The surface this binder covers is a stretch of helices on an AH domain-containing protein from Gongylonema pulchrum, where hydrophobic side chains lie among charged and polar ones. The binder is a 67-residue minibinder that meets it mainly through its second and fourth helices.

Target sequence: MAMSKVFAVHFHEMNEAQKGLAESLYQLSLKENSLSVECAPNCDSLRSVAHNGELLERALSFFLSSLATLSEKTIEDTMLTIHNHDQARLEYDVHRNEAASLQQSGASPEILAAAEARCRQYKEKYEQLKADVKASFLFQAHFLQFANGAIVVKLRLLKENRLKVMRKQLLLLHNALSAYFSGGLSLKL

Starting binder sequence: MSFFKSFKLSKESFKSMNTRVIIIIIFNAKNEEEQKELAKELLEVAKENGDKKKIRLAKVFLFVLED

This is the structural model for those sequences.
């Protein structure tokens, strides 16, 4: 996750640099008419890539913020559920102590059986709540793991695709400039 | 090398991590005993730093892992 945050900062810096390059190339093309036909599509392509990068940067930031909020809510909800389990345990303790007291005082078999049945009922209740707390927390931890893995994969794919697009655009610009500047000298081949 | 084998947690590591990352690390520990040890270390570090969020997280893990 720290690597995802570091990537987002560098991705922003790369987008800002790419916008700067596109603007510089556009200003150059305004000062040199023979370049404007060759350079304008490359400048537009660079601006489009930078704009799409900004949109993706915002979406990534929002998604990471949403995961942080979810983890905090998960902890808070689990603590509330643990509180409910603790209350159910206290109820069980009351009925356990009641059953022990009735046995010690020599209560009838029918009274003891009823007290023991209540004790078992409340024990099953709190044990079920404990199982529910565990299952709920583990499910949410699984979701966080899945979401984190998915964003790491998307970040890697984004980086690879962005670099491929930039390389293609810079090669197109290079070829256009080379053809223009070399057209009277070497391109008769 | 697996993330768990190369990752030896120190007090400084837990101090700088957010709770989302800590949840994932502890959840992916090798076994339940290691998860308990990590939760105990988290509790100790969080108490030293007065970090209430991490104290709560450590308590949740210790509860969930308790038999």
């Amino acid at each position: 996750m720290a690597m995802s945050k570091v990537f987002a900062v560098h991705f922003h810096e790369m987008n800002e640099a790419q916008k700067g390059l596109a603007e510089s190339l556009y200003q150059l093309s305004l000062k040199e008419n023979s370049l404007s036909v060759e350079c304008a599509p490359n400048c537009d392509s660079l601006r489009s890539v930078a704009h799409n990068g900004e949109l993706l940067e915002r979406a990534l930031s929002f998604f990471l913020s949403s995961l942080a909020t979810l983890s905090e809510k998960t902890i808070e909800d689990t603590m509330l559920t643990i509180h409910n389990h603790d209350q159910a345990r206290l109820e069980y303790d009351v009925h356990r102590n009641e059953a022990a007291s009735l046995q010690q005082s020599g209560a009838s078999p029918e009274i003891l059986a009823a007290a023991e049945a209540r004790c078992r009922q409340y024990k099953e209740k709190y044990e079920q709540l404990k199982a529910d707390v565990k299952a709920s927390f583990l499910f949410q931890a699984h979701f966080l793991q899945f979401a984190n893995g998915a964003i790491v994969v998307k970040l890697r794919l984004l980086k690879e695709n962005r670099l491929k697009v930039m390389r293609k655009q810079l090669l197109l610009l290079h070829n256009a400039l080379s053809a223009y500047f070399s057209g009277g000298l070497s391109l008769k081949l | 090398m697996s993330f768990f084998k190369s990752f030896k947690l120190s007090k400084e590591s837990f101090k700088s991590m957010n709770t989302r990352v800590i949840i994932i690390i502890i959840f992916n520990a090798k076994n339940e005993e290691e998860q308990k040890e990590l939760a105990k270390e988290l509790l100790e570090v969080a108490k030293e730093n007065g970090d209430k969020k991490k104290i709560r997280l450590a308590k949740v893990f210790l509860f969930v892992l308790e038999d």

Every structure and outcome here is computed, and none has been tested in the laboratory. Each candidate makes substitutions in the parent, the best binder so far, and is compared with it.

What happens with R20→V + K53→Y, one in each of the binder's contact helices?

Result: Computed binding is about the same, and the parent stays. Valine touches target L67 as arginine does. Tyrosine remains against target E72 but cannot form lysine's salt bridge. Neither positive charge appears essential here, although the two effects could offset each other.

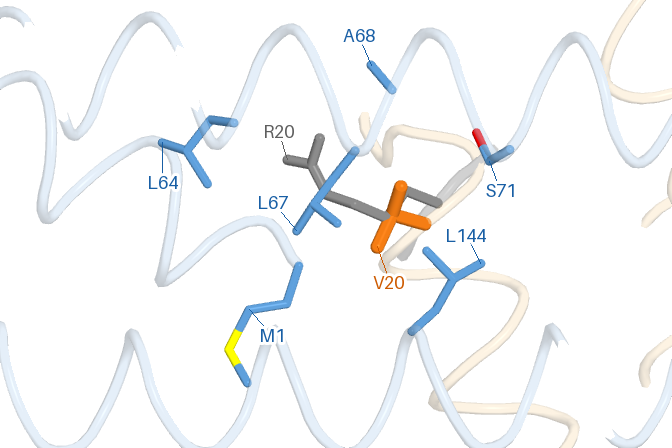
R20→V near target L67, S71 and L144, with the old side chain gray, the new one orange and target residues blue. Dashes in these pictures mark polar contacts in a single prediction; the text follows the consensus of the predictions, so the two can differ.

How does the binder fare with V60→I + E66→S, in the fourth helix and the loop after it?

Result: The pair is expected to help, and both substitutions are carried forward. Valine contacts target T78, M79 and F137; isoleucine, a carbon larger, also reaches I75 and I82. Glutamate only grazes target K130, whereas serine hydrogen-bonds to it. Binder I24 also gains contact with target L144. Fuller packing and the new hydrogen bonding are both plausible causes.

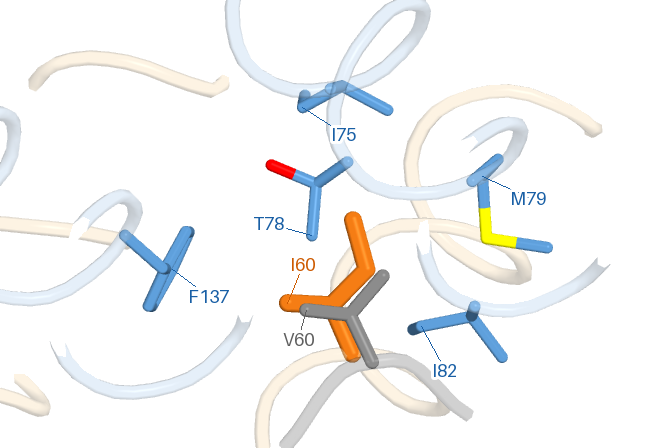
V60→I among target I75, T78, M79, I82 and F137.

What does R56→K do in the fourth helix?

Result: Computed binding goes up, and this candidate becomes the parent. Both side chains lie against target I75 and M79, but lysine adds a salt bridge to E76. Its shorter chain probably places the positive charge better while its carbons still cover the hydrophobic surface.

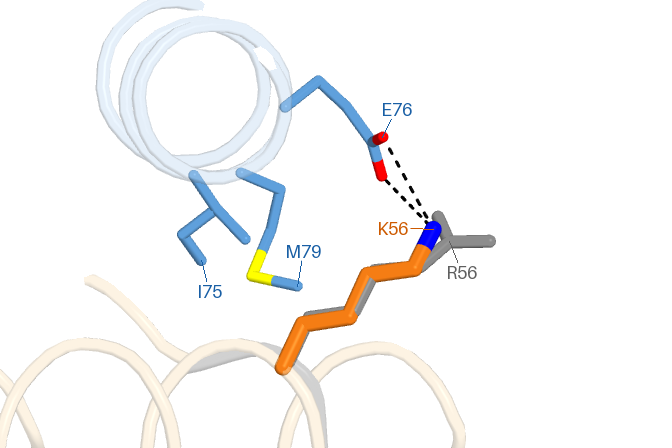
R56→K beside target I75, E76 and M79.

What is the effect of I23→M in the second helix?

Result: The substitution is expected to hurt and is dropped. Methionine keeps isoleucine's contacts with target A141 and L144 and adds I75 and F137, so the contacts do not explain the loss. A compact, branched side chain may suit this spot better than a flexible one.

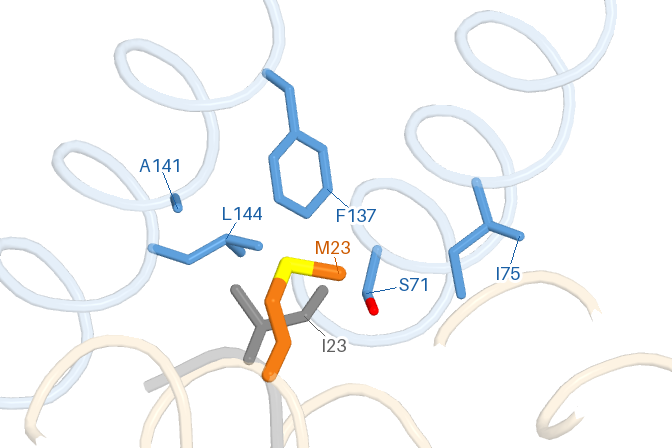
I23→M near target I75, F137, A141 and L144.

What follows from N18→W + S66→T, both in binder loops?

Result: Computed binding goes down sharply, and the parent is kept. Binder N18 has no steady target contact, while S66 hydrogen-bonds to target K130 and, through backbone, to K134. The candidate cannot be placed reliably on the target. Either tryptophan's bulk or threonine's extra methyl could disturb a loop, but the cause is unresolved.

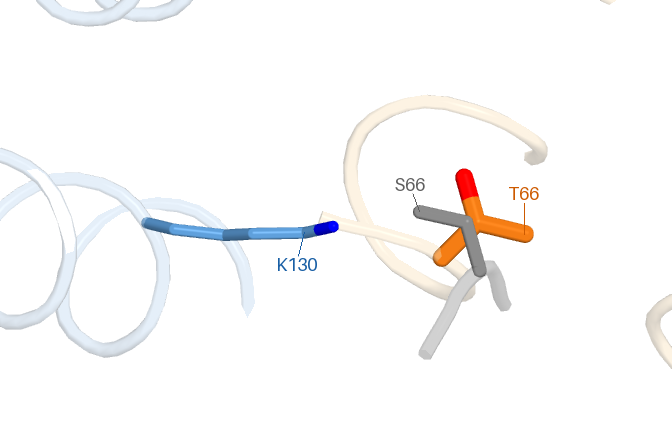
S66→T near target K130, with the candidate laid onto the parent's pose.

How does F27→L in the second helix compare?

Result: Leucine is expected to help and is adopted. Phenylalanine touches target L138, A141, H142 and Q145, whereas leucine keeps only A141 and H142. Binder I23 and I24 also lose touch with target L144. The contacts alone do not account for the gain; perhaps leucine sits more comfortably here than a rigid ring.

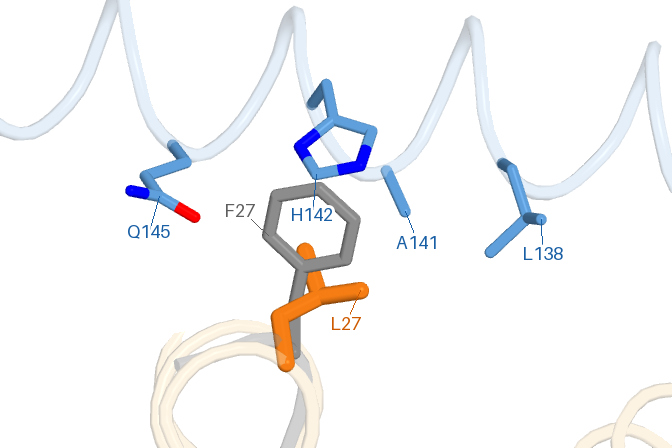
F27→L beside target L138, A141, H142 and Q145.

What about L27→G at the same position?

Result: Computed binding goes down steeply, so leucine stays. Glycine gives up target A141 and H142 and only brushes Q145, although binder I23 and I24 regain target L144. Removing the side chain probably leaves a gap and loosens the helix. Taken with phenylalanine, this suggests a preference for a medium-sized hydrophobic residue.

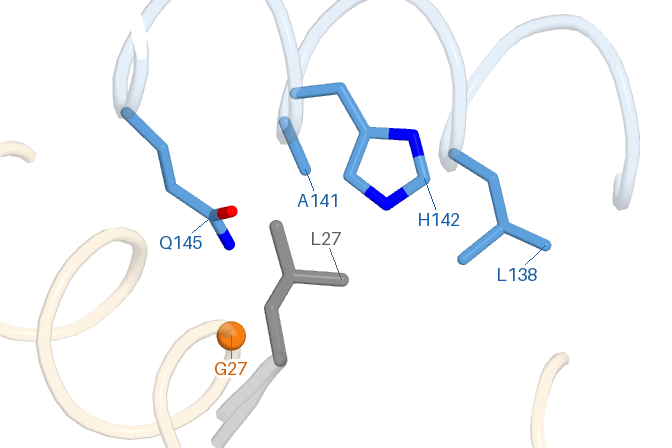
L27→G beside target L138, A141, H142 and Q145.

What comes of L57→V + V64→A in the fourth helix?

Result: Together they are expected to hurt greatly, and neither is kept. Leucine spans target I75 and F137, but valine reaches only I75. At binder position 64, valine's contacts with target K134, F137 and L138 shrink to a faint touch on K134. Binder T19 also loses target S71 and I75, and binder R20 its hydrogen bond to target N148. Uncovering F137 may unsettle the whole interface, though neither substitution is tested alone.

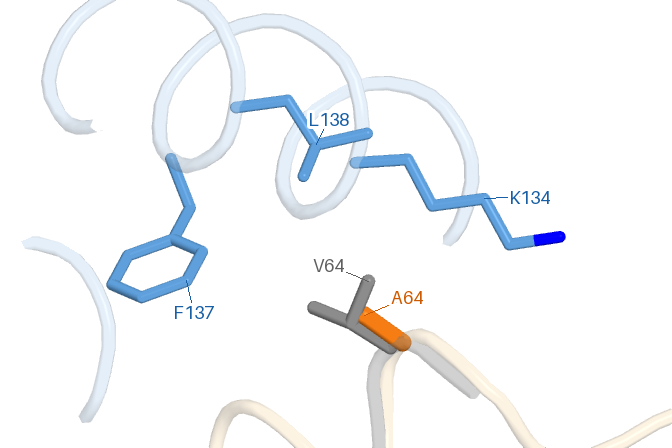
V64→A near target K134, F137 and L138.

And what does L57→Y do in that helix?

Result: Computed binding goes down a long way, and the parent stands. Leucine fits against target I75 and F137, while the tyrosine candidate has no dependable modelled position. A large ring with a polar hydroxyl probably fits poorly in this hydrophobic space.

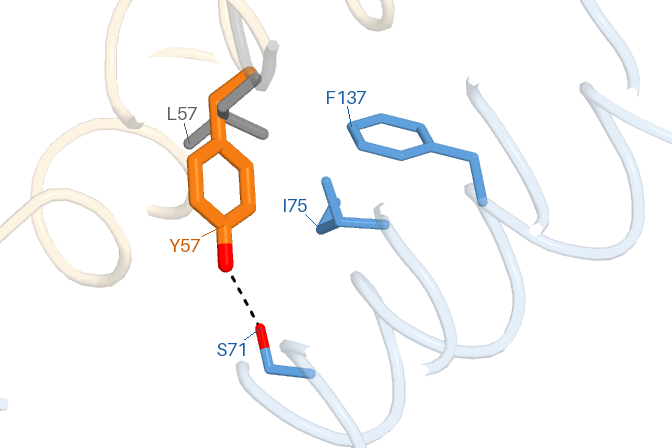
L57→Y near target S71, I75 and F137.

How does N28→K in the second helix turn out?

Result: Computed binding hardly moves, and asparagine is retained. Its hydrogen bond to target Q145 gives way to a simple contact from lysine, and binder L27 now touches Q145 too. That hydrogen bond therefore seems replaceable.

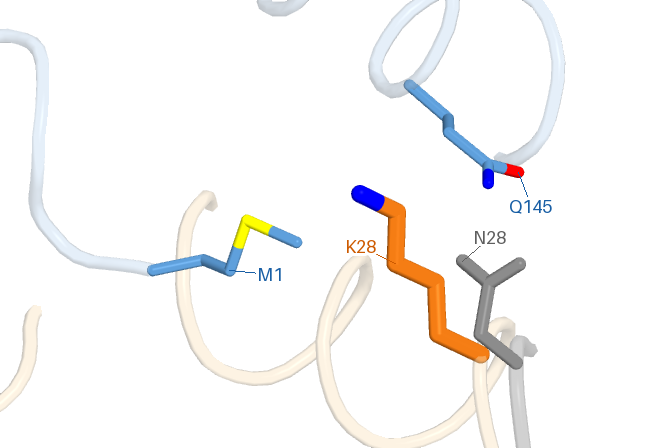
N28→K near target M1 and Q145.

What happens with K53→Q + I60→E in the fourth helix?

Result: The combination is expected to hurt badly and is discarded. In the parent, binder K53 lies against target E72 and I75 and forms a salt bridge with E72, while binder I60 nestles among target I75, T78, M79, I82 and F137. The candidate's placement is uncertain. Burying a negative charge in that largely hydrophobic patch is the likelier problem, since the earlier tyrosine candidate loses the salt bridge without apparent cost.

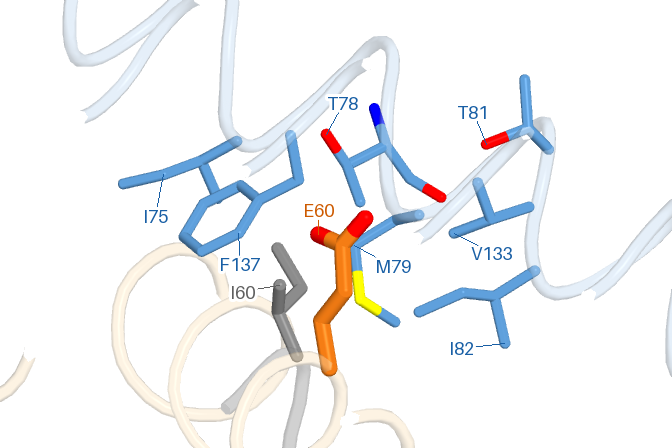
I60→E among target I75, T78, M79, I82 and F137, with the candidate laid onto the parent's pose.

What is the outcome of S16→G in the first helix?

Result: Computed binding is essentially unchanged, as is the parent. Neither serine nor glycine makes steady contact with the target, which probably explains why the swap matters so little.

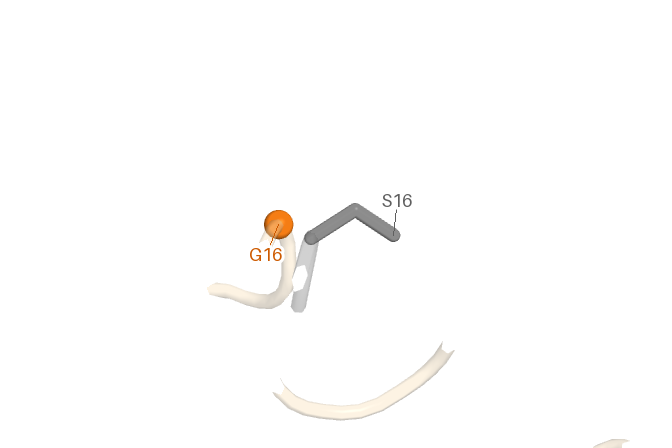
S16→G, with no target residue close enough to be drawn.

What follows from L27→E + F61→L, one in each contact helix?

Result: Computed binding goes down heavily, so both are left behind. Binder L27 ordinarily rests against target A141 and H142, and binder F61 against target F137; with these substitutions, no trustworthy arrangement emerges. Glutamate puts a charge where leucine packs, and the change at 61 removes an aromatic partner for F137. Either could be responsible.

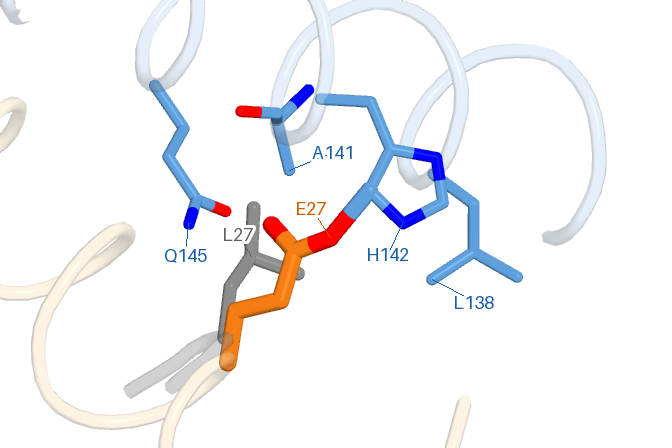
L27→E beside target L138, A141, H142 and Q145.

How does the binder fare with N18→T + K53→M, in a loop and the fourth helix?

Result: This pair is expected to help and passes into the new parent. Neither residue at binder position 18 contacts the target steadily. Methionine gives up lysine's salt bridge to target E72, still touches E72 and I75, and adds E76. It may pack well over I75 and the carbon portions of the glutamates, though threonine could contribute by shaping its loop.

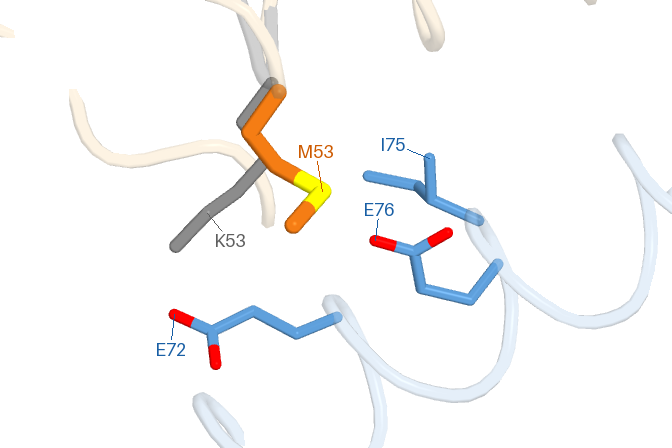
K53→M beside target E72, I75 and E76.

What comes of I23→Q + S66→P, in the second helix and the C-terminal loop?

Result: They are expected to hurt severely, and the parent remains. Glutamine trades isoleucine's packing with target A141 and L144 for a hydrogen bond to S71. Proline, which has no hydroxyl or backbone NH, loses serine's hydrogen bond to target K130. Backbone hydrogen bonds from binder R20 to target S71 and binder D67 to target K130 also vanish, as does binder V64's contact with target L138. Both substitutions may contribute.

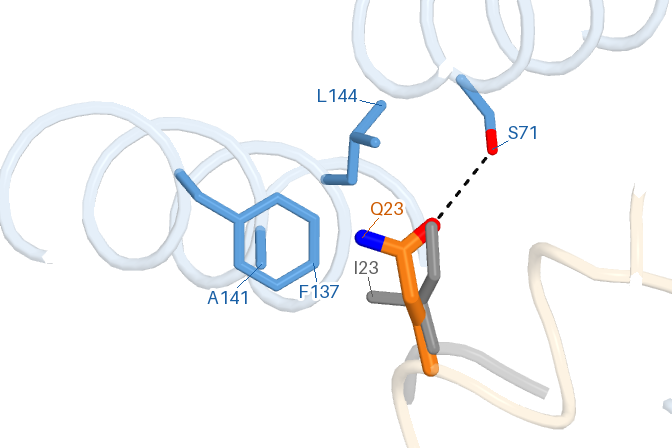
I23→Q near target S71, F137, A141 and L144.

The best design overall carries N18→T + F27→L + K53→M + R56→K + V60→I + E66→S. Its computed binding is far above the starting binder's, and its interface is modelled with confidence.

Final binder sequence: MSFFKSFKLSKESFKSMTTRVIIIIILNAKNEEEQKELAKELLEVAKENGDKMKIKLAKIFLFVLSD

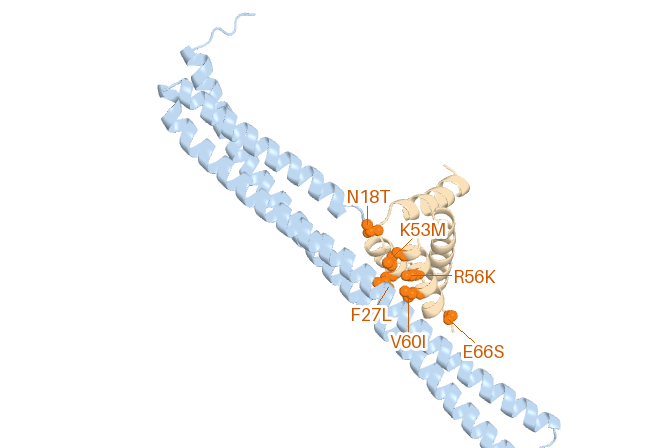
The final complex, with the target pale blue, the binder pale orange and side chains that differ from the start as orange spheres.

For this target, the predictions favor well-fitted hydrophobic side chains over simply larger ones. Binder L57, I60, F61 and V64 gather around target F137, with L57 and I60 also covering I75. On the second helix, binder I23 and L27 cover target A141, L144 and H142. Binder F63, never varied, extends the interface to target I82, H85, K130 and V133.

Around these, the predictions favor lysine at binder position 56 to pair with target E76 and, less certainly, methionine at 53 and serine at 66, the latter hydrogen-bonding to target K130. Binder positions 16 and 28 tolerate the substitutions tried. The predictions argue against methionine at 23, glycine at 27 and tyrosine at 57. On the weaker evidence of paired substitutions, they also discourage shrinking 57 and 64 together, placing polar or charged residues at 23, 27 or 60, and putting threonine or proline at 66.